# A nanobody against an FeS cluster biogenesis domain

A tyrosine on a loop marks this site on an FeS cluster biogenesis domain-containing protein, beside strands rich in phenylalanine, leucine and isoleucine.

Target sequence: MFSISSKAAEKAKMILKQEGKEGWGLRIFSAEGYCSPSFGLDIDENPQEGDEVVEKDGLRVFMDKQTFDLLSELELDYYEDEEQEGFILKGPMPSCGPGCGGSCGV

Starting nanobody: EVQLVESGGGLVQAGGSLRLSCAASGFTVSSNDMGWYRQAPGKQRVVVASIDTDGRTEYPDSVKGRFTISRDNAKNTVYLQMNSLKPEDTAVYYCAKIAEDPYYFDHWGQGTQVTVSS

Predicted structure:
Amino acid sequence: MFSISSKAAEKAKMILKQEGKEGWGLRIFSAEGYCSPSFGLDIDENPQEGDEVVEKDGLRVFMDKQTFDLLSELELDYYEDEEQEGFILKGPMPSCGPGCGGSCGV
Amino acid sequence: EVQLVESGGGLVQAGGSLRLSCAASGFTVSSNDMGWYRQAPGKQRVVVASIDTDGRTEYPDSVKGRFTISRDNAKNTVYLQMNSLKPEDTAVYYCAKIAEDPYYFDHWGQGTQVTVSS
């Protein structure tokens, strides 16, 4: 099942407050890419009809059913190092299907 | 701050052409994989063109031969040339900065509407 780390929830609430949108939530959406789905992150005030809502530490994360199913083994986390910082999805590495060629796992 | 601003959308007759522009700020387009996606009402957002840091481009069969992605590094801008437009191409078109790691979120613009009438 999709989960949210405490660090991600804390950072998201900070960012929402900085944007003047305290009490809003995050929206995760999916897009069809060439070999694997792409994911986007947005800010939304309320869930849409038919959304799945996942809550952690007062943060609400909205997504449609399709996206929820794609994220079922993943966790929203927040990553920081010297080179990059941001939200990340943690979980099992995606594997290529037969049609993706040899780019996976490199 | 990463920002992407699409422009150039509009209404065009079938068989016509449009060129979309994506002005980028907060990063260098030539150092990142870039793409154009589209989303028709009630459908999933799907890729229609990509260009990698080496300049290699990819297109799905539905637009191959009709759409061309390019970039102008001096203007930090990505383009989508759309020729031989069909009503099925009607959608909101989004520019994206594609993350290197598939577990990172991509960055997206606000989108520009393209409507192709018969």

All structures and outcomes here are computed predictions, with no binding measured. Numbering is sequential along each chain, not by an antibody scheme, and residues belong to the nanobody unless marked as the target's.

At the start, CDR2 meets the loop tyrosine, target Tyr34. Framework residues Arg45 and Val47 pair backbones with target Glu32, while CDR3 lies against the strands. Each step changes the best design so far and is compared with it.

## Step 1: Tyr103→Ile/Phe105→Lys

In CDR3, Tyr103 touches target Ile88 and Met93 and pairs backbones with target Leu89. Phe105 sits among target Phe39, Gly40, Leu41, Leu76, Phe87, Ile88 and Leu89. The changes are predicted to be strongly deleterious and are dropped. No reliable binding arrangement emerges. Burying a charged lysine among nonpolar groups is a likely cost, though Ile103 may contribute.

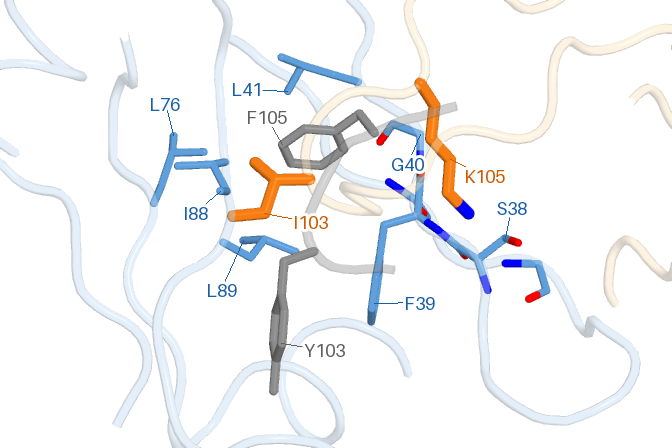
Tyr103→Ile/Phe105→Lys overlaid on the earlier pose, with old side chains gray, new ones orange, and target residues including Phe39, Leu41 and Leu89 blue. Only one of the repeated predictions is pictured each time, with dashes for its possible hydrogen bonds; the text follows the consensus of the predictions, so the two can differ.

## Step 2: Ile98→Gly

Ile98, in CDR3, has no lasting contact with the target. The prediction is strongly deleterious, so isoleucine stays. The variant cannot be placed with confidence. Contacts do not explain this, although glycine's flexibility might alter the loop's shape.

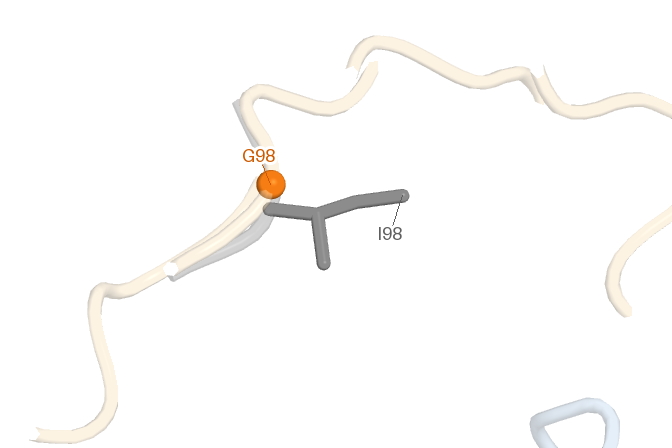
Ile98→Gly overlaid on the earlier pose, with no target residue close enough to draw.

## Step 3: Pro102→Tyr/Asp106→Asn

Within CDR3, Pro102 makes no consistent contact, while Asp106 hydrogen-bonds to target Ser38 and pairs backbones with target Phe39. Predicted to be beneficial, the pair is carried forward.

Tyr102 rests against target Met93 and hydrogen-bonds to its backbone. Asn106 keeps the aspartate's bonds without its charge, and Tyr103 loses touch with target Ile88. Either the added packing or the removed charge could explain the gain.

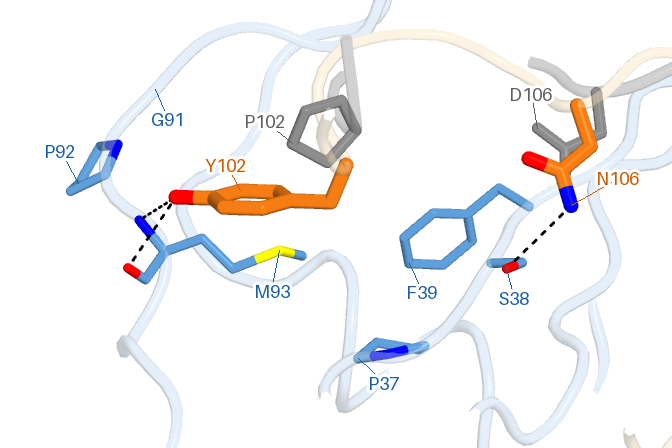
Pro102→Tyr/Asp106→Asn with target Ser38, Phe39 and Met93.

## Step 4: Asp33→Glu/Phe105→Gly

Asp33 in CDR1 touches target Val106, and Phe105 occupies the hydrophobic patch around target Leu41 and Phe87. This combination is predicted to be severely deleterious and is discarded. No dependable complex is modelled, probably because glycine leaves the patch unfilled, although Glu33 is not tested separately.

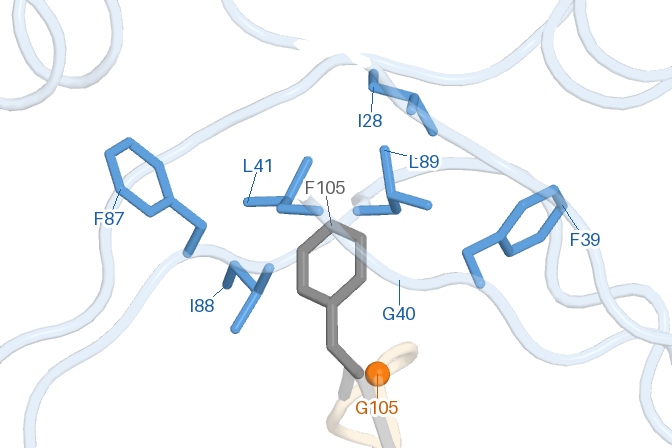
Phe105→Gly with target Phe39, Leu41, Phe87 and Leu89.

## Step 5: Phe105→Ala/Asn106→Asp

Phe105 fills the same patch, with Asn106 bonded to target Ser38 and Phe39 beside it. The predicted effect is strongly deleterious, and neither change is kept. The nanobody's placement becomes uncertain. Since the starting design accommodates Asp106, suspicion falls on alanine, whose methyl group covers far less surface than a ring.

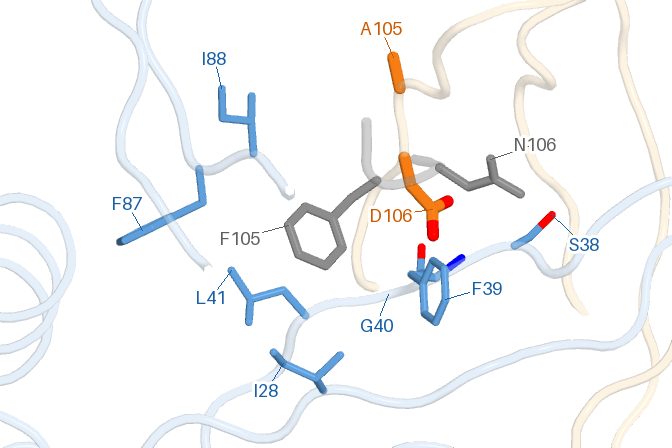
Phe105→Ala/Asn106→Asp overlaid on the earlier pose, with target Ser38, Phe39, Leu41 and Phe87.

## Step 6: Tyr103→Lys

Tyr103 now lies along target Leu89, Lys90 and Gly91, bonding to the backbones of target Leu89 and Gly91. Lysine is predicted to be neutral, and tyrosine stays. Lys103 retains the packing and backbone pairing with target Leu89, suggesting that the main chain matters more here than the ring.

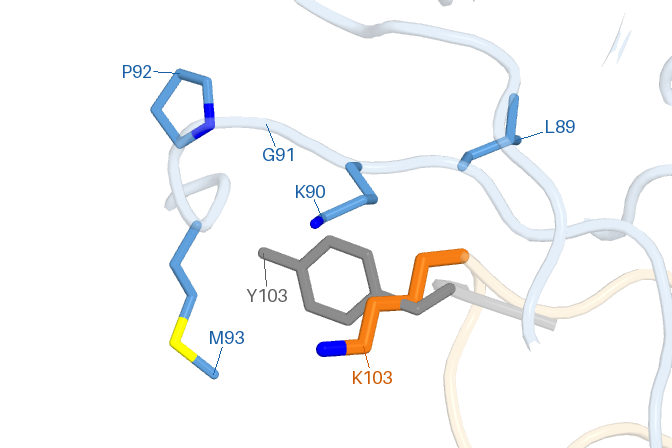
Tyr103→Lys with target Leu89, Lys90 and Gly91.

## Step 7: Tyr59→Gly/Tyr102→Pro

Tyr59 in CDR2 grazes target Tyr34, while Tyr102 contacts and hydrogen-bonds to target Met93. The prediction is neutral, leaving the best design so far in place.

Gly59 bonds to target Tyr34 through backbone, and Pro102 touches target Met93 without the hydrogen bond. This hints that Asn106 matters in step 3, but Gly59 could be offsetting a loss.

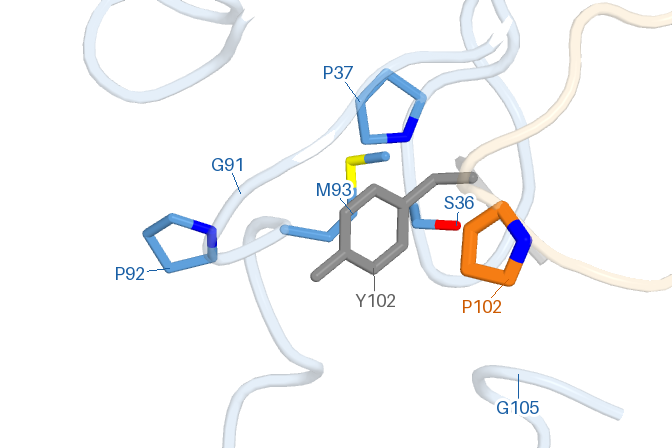
Tyr102→Pro with target Pro37, Pro92 and Met93.

## Step 8: Tyr104→Phe/Asn106→Tyr

In CDR3, Tyr104 leans on target Ile88, and Asn106 bonds to target Ser38 and Phe39. Together the changes are predicted to be highly deleterious, so they are set aside. No trustworthy placement results. Tyrosine may be too bulky at 106, though the hydroxyl lost at 104 could also matter.

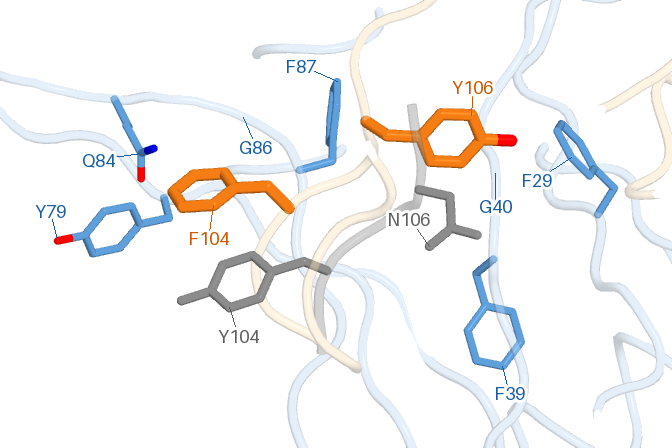
Tyr104→Phe/Asn106→Tyr with target Phe29, Phe39, Gln84 and Phe87.

## Step 9: Thr53→Met/Phe105→Tyr

Thr53 in CDR2 has no regular partner on the target, whereas Phe105 spans the hydrophobic patch. The pair is predicted to be deleterious and is not retained.

Met53 also finds no partner. Tyr105 keeps only target Gly40, Leu41 and Phe87, and Tyr103 loses target Gly91. The added hydroxyl probably fits poorly in nonpolar surroundings.

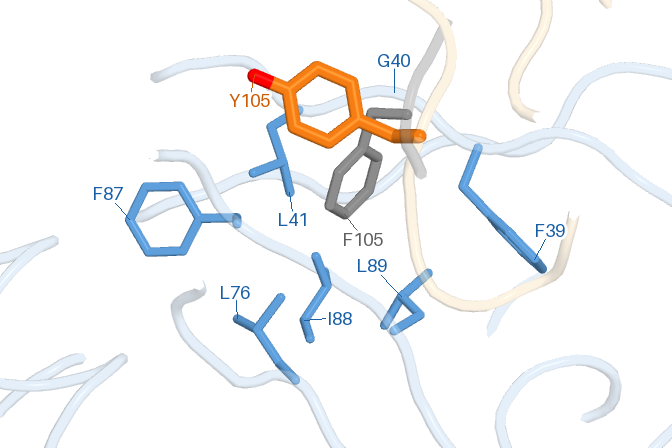
Phe105→Tyr with target Gly40, Leu41, Leu76 and Phe87.

## Step 10: Tyr59→Asp/Asn106→Met

Tyr59 brushes target Tyr34, and Asn106 hydrogen-bonds to target Ser38 and Phe39. With a deleterious prediction, both changes are dropped.

Asp59 makes a backbone hydrogen bond to target Tyr34. Met106 preserves the backbone pairing but merely rests against target Ser38, which also loses its bond to framework Tyr37. Depriving that serine of polar partners is a plausible cause, though the new charge at 59 may contribute.

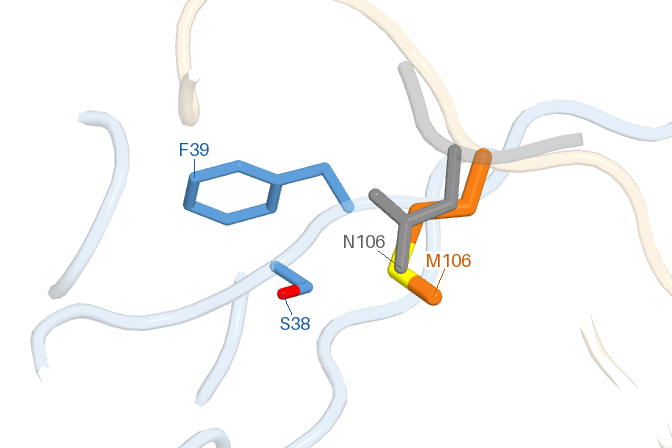
Asn106→Met with target Ser38 and Phe39.

## Step 11: Tyr59→Ala/Asn106→Gln

Again, Tyr59 starts at the edge of target Tyr34, with Asn106 bonded to target Ser38 and Phe39. These changes are predicted to be neutral and are not adopted.

Ala59 bonds through backbone to target Tyr34, and Gln106 maintains the asparagine's hydrogen bonds. A longer side chain seems acceptable at 106 if it still offers the serine a polar partner.

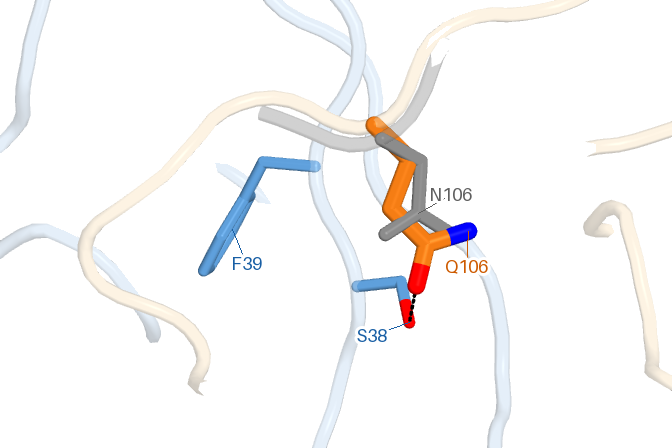
Asn106→Gln with target Ser38 and Phe39.

## Step 12: Phe105→Tyr

Phe105 reaches across the patch that includes target Phe39, Leu76 and Leu89. On its own, tyrosine is predicted to be deleterious, so phenylalanine remains.

Tyr105 touches only target Gly40 and Leu41. Its neighbours rearrange, with Tyr104 gaining target Phe39 and Tyr103 trading target Lys90 and Gly91 for target Ile88. This isolates the cost of the hydroxyl, which could also account for step 9.

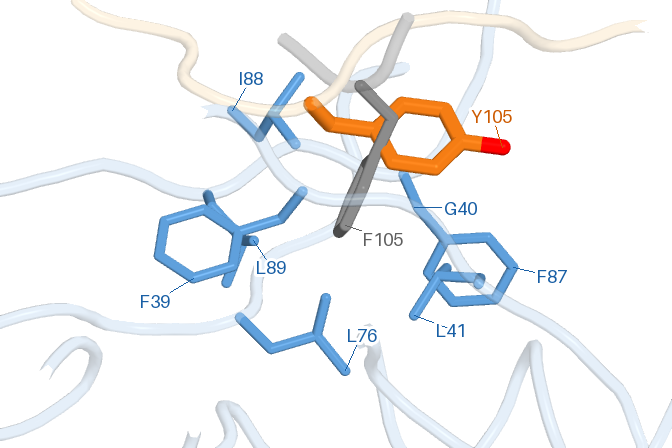
Phe105→Tyr with target Phe39, Gly40, Leu41 and Leu89.

## Step 13: Ala99→Pro

Ala99 in CDR3 lacks any persistent target contact. Proline comes out neutral in the prediction and is not kept. It makes no lasting contact either, and new framework contacts with target Ser30 and Ser38 bring no evident advantage.

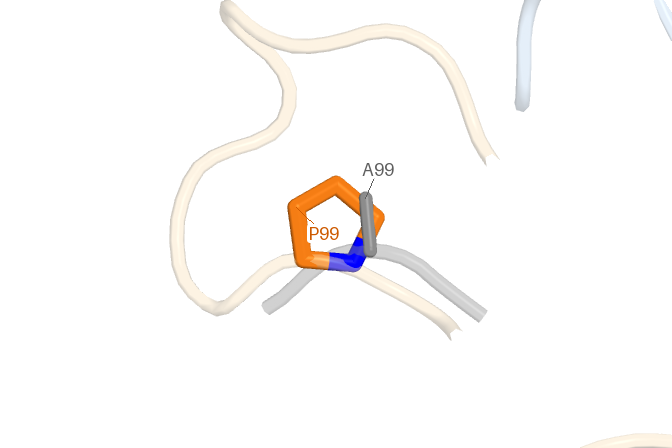
Ala99→Pro, with no target residue close enough to draw.

## Step 14: Ile98→Gly

Ile98 still has no stable target contact, in a loop now carrying Tyr102 and Asn106. The change is predicted to be beneficial and joins the best design so far.

Gly98 lightly touches target Gly105 and Val106. Tyr37 gains packing against target Val106, and framework Trp108 bonds to the backbone of target Phe39, while Tyr103 gives up some contacts. Removing the side chain may make room for the target's tail, but step 2 shows that this cannot be a general benefit. The effect apparently depends on positions 102 or 106.

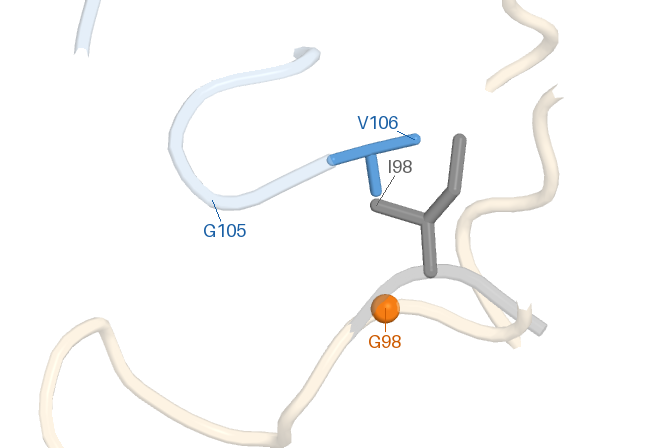
Ile98→Gly with target Gly105 and Val106.

## Step 15: Gly35→Asn/Glu58→Ala

Gly35 in CDR1 just reaches target Val106, and Glu58 in CDR2 lies against target Tyr34. The predicted outcome is deleterious, and the pair is discarded.

Ala58 still touches the tyrosine, but Asn35 has no firm contact. Asp33 and Tyr37 lose target Val106, and Trp108 loses its bond to target Phe39. Asparagine may crowd out the tail, or alanine may cover the tyrosine less well.

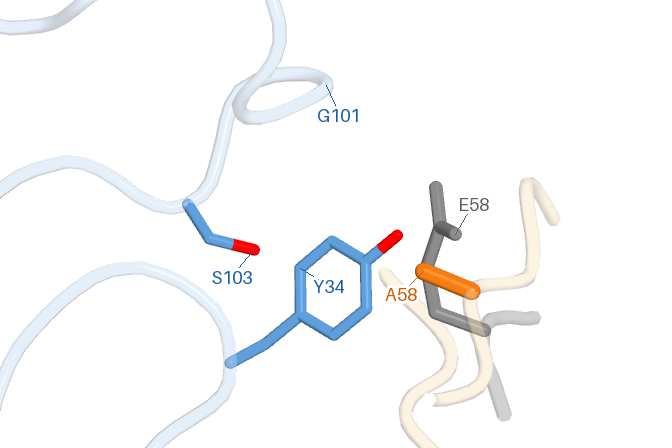
Glu58→Ala with target Tyr34, Gly101 and Ser103.

## Step 16: Glu58→Ile/Tyr102→Lys

Glu58 contacts target Tyr34, while Tyr102 now rests on target Ser36, Pro37 and Pro94. The changes are predicted to be beneficial, and both are kept.

Ile58 lies against target Tyr34, and Lys102 only skims target Leu89. Tyr104 gains bonds to the backbones of target Gly91 and Met93, and Trp108 settles against target Phe39. Isoleucine may suit the aromatic ring better, or lysine may let CDR3 reposition; their effects cannot be separated.

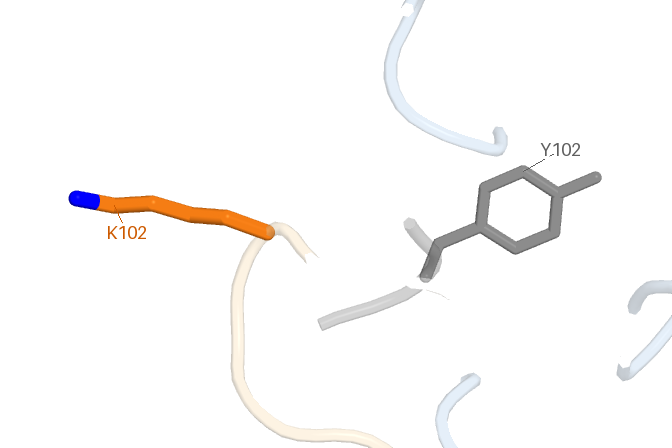
Tyr102→Lys with the earlier nanobody overlaid on the new pose and no target residue close enough to draw.

## The resulting design

The best design overall comes from step 16 and carries Glu58→Ile/Ile98→Gly/Pro102→Lys/Asp106→Asn. Together these changes are predicted to be strongly beneficial relative to the start, with moderate confidence in the modelled interface.

Final sequence: EVQLVESGGGLVQAGGSLRLSCAASGFTVSSNDMGWYRQAPGKQRVVVASIDTDGRTIYPDSVKGRFTISRDNAKNTVYLQMNSLKPEDTAVYYCAKGAEDKYYFNHWGQGTQVTVSS

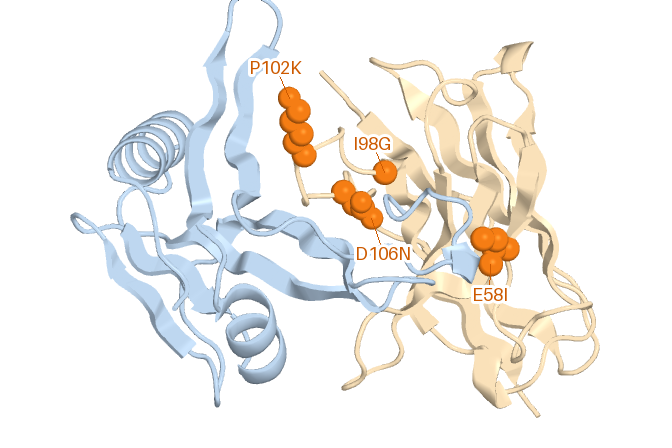
The whole final complex, with the target pale blue, the nanobody pale orange, and side chains that differ from the start as orange spheres.

## What this target wants

Above all, the predictions favor phenylalanine at 105, in the hydrophobic patch around target Phe39, Leu41 and Phe87. At 106 they favor a hydrogen-bonding partner for target Ser38, such as asparagine or glutamine.

In the final model, Tyr104 engages the loop around target Met93, and nonpolar Ile58 meets target Tyr34. The framework also carries the interface, through aromatic Tyr37 and Trp108 and the backbones of Arg45 and Val47. Positions 59, 99, 102 and 103 appear more tolerant, while glycine at 98 helps only in the altered CDR3.

The predictions argue against a hydroxyl at 105. With less certainty, because those changes come in pairs, they also disfavor small or charged residues at 105, methionine or tyrosine at 106, and added bulk at 35.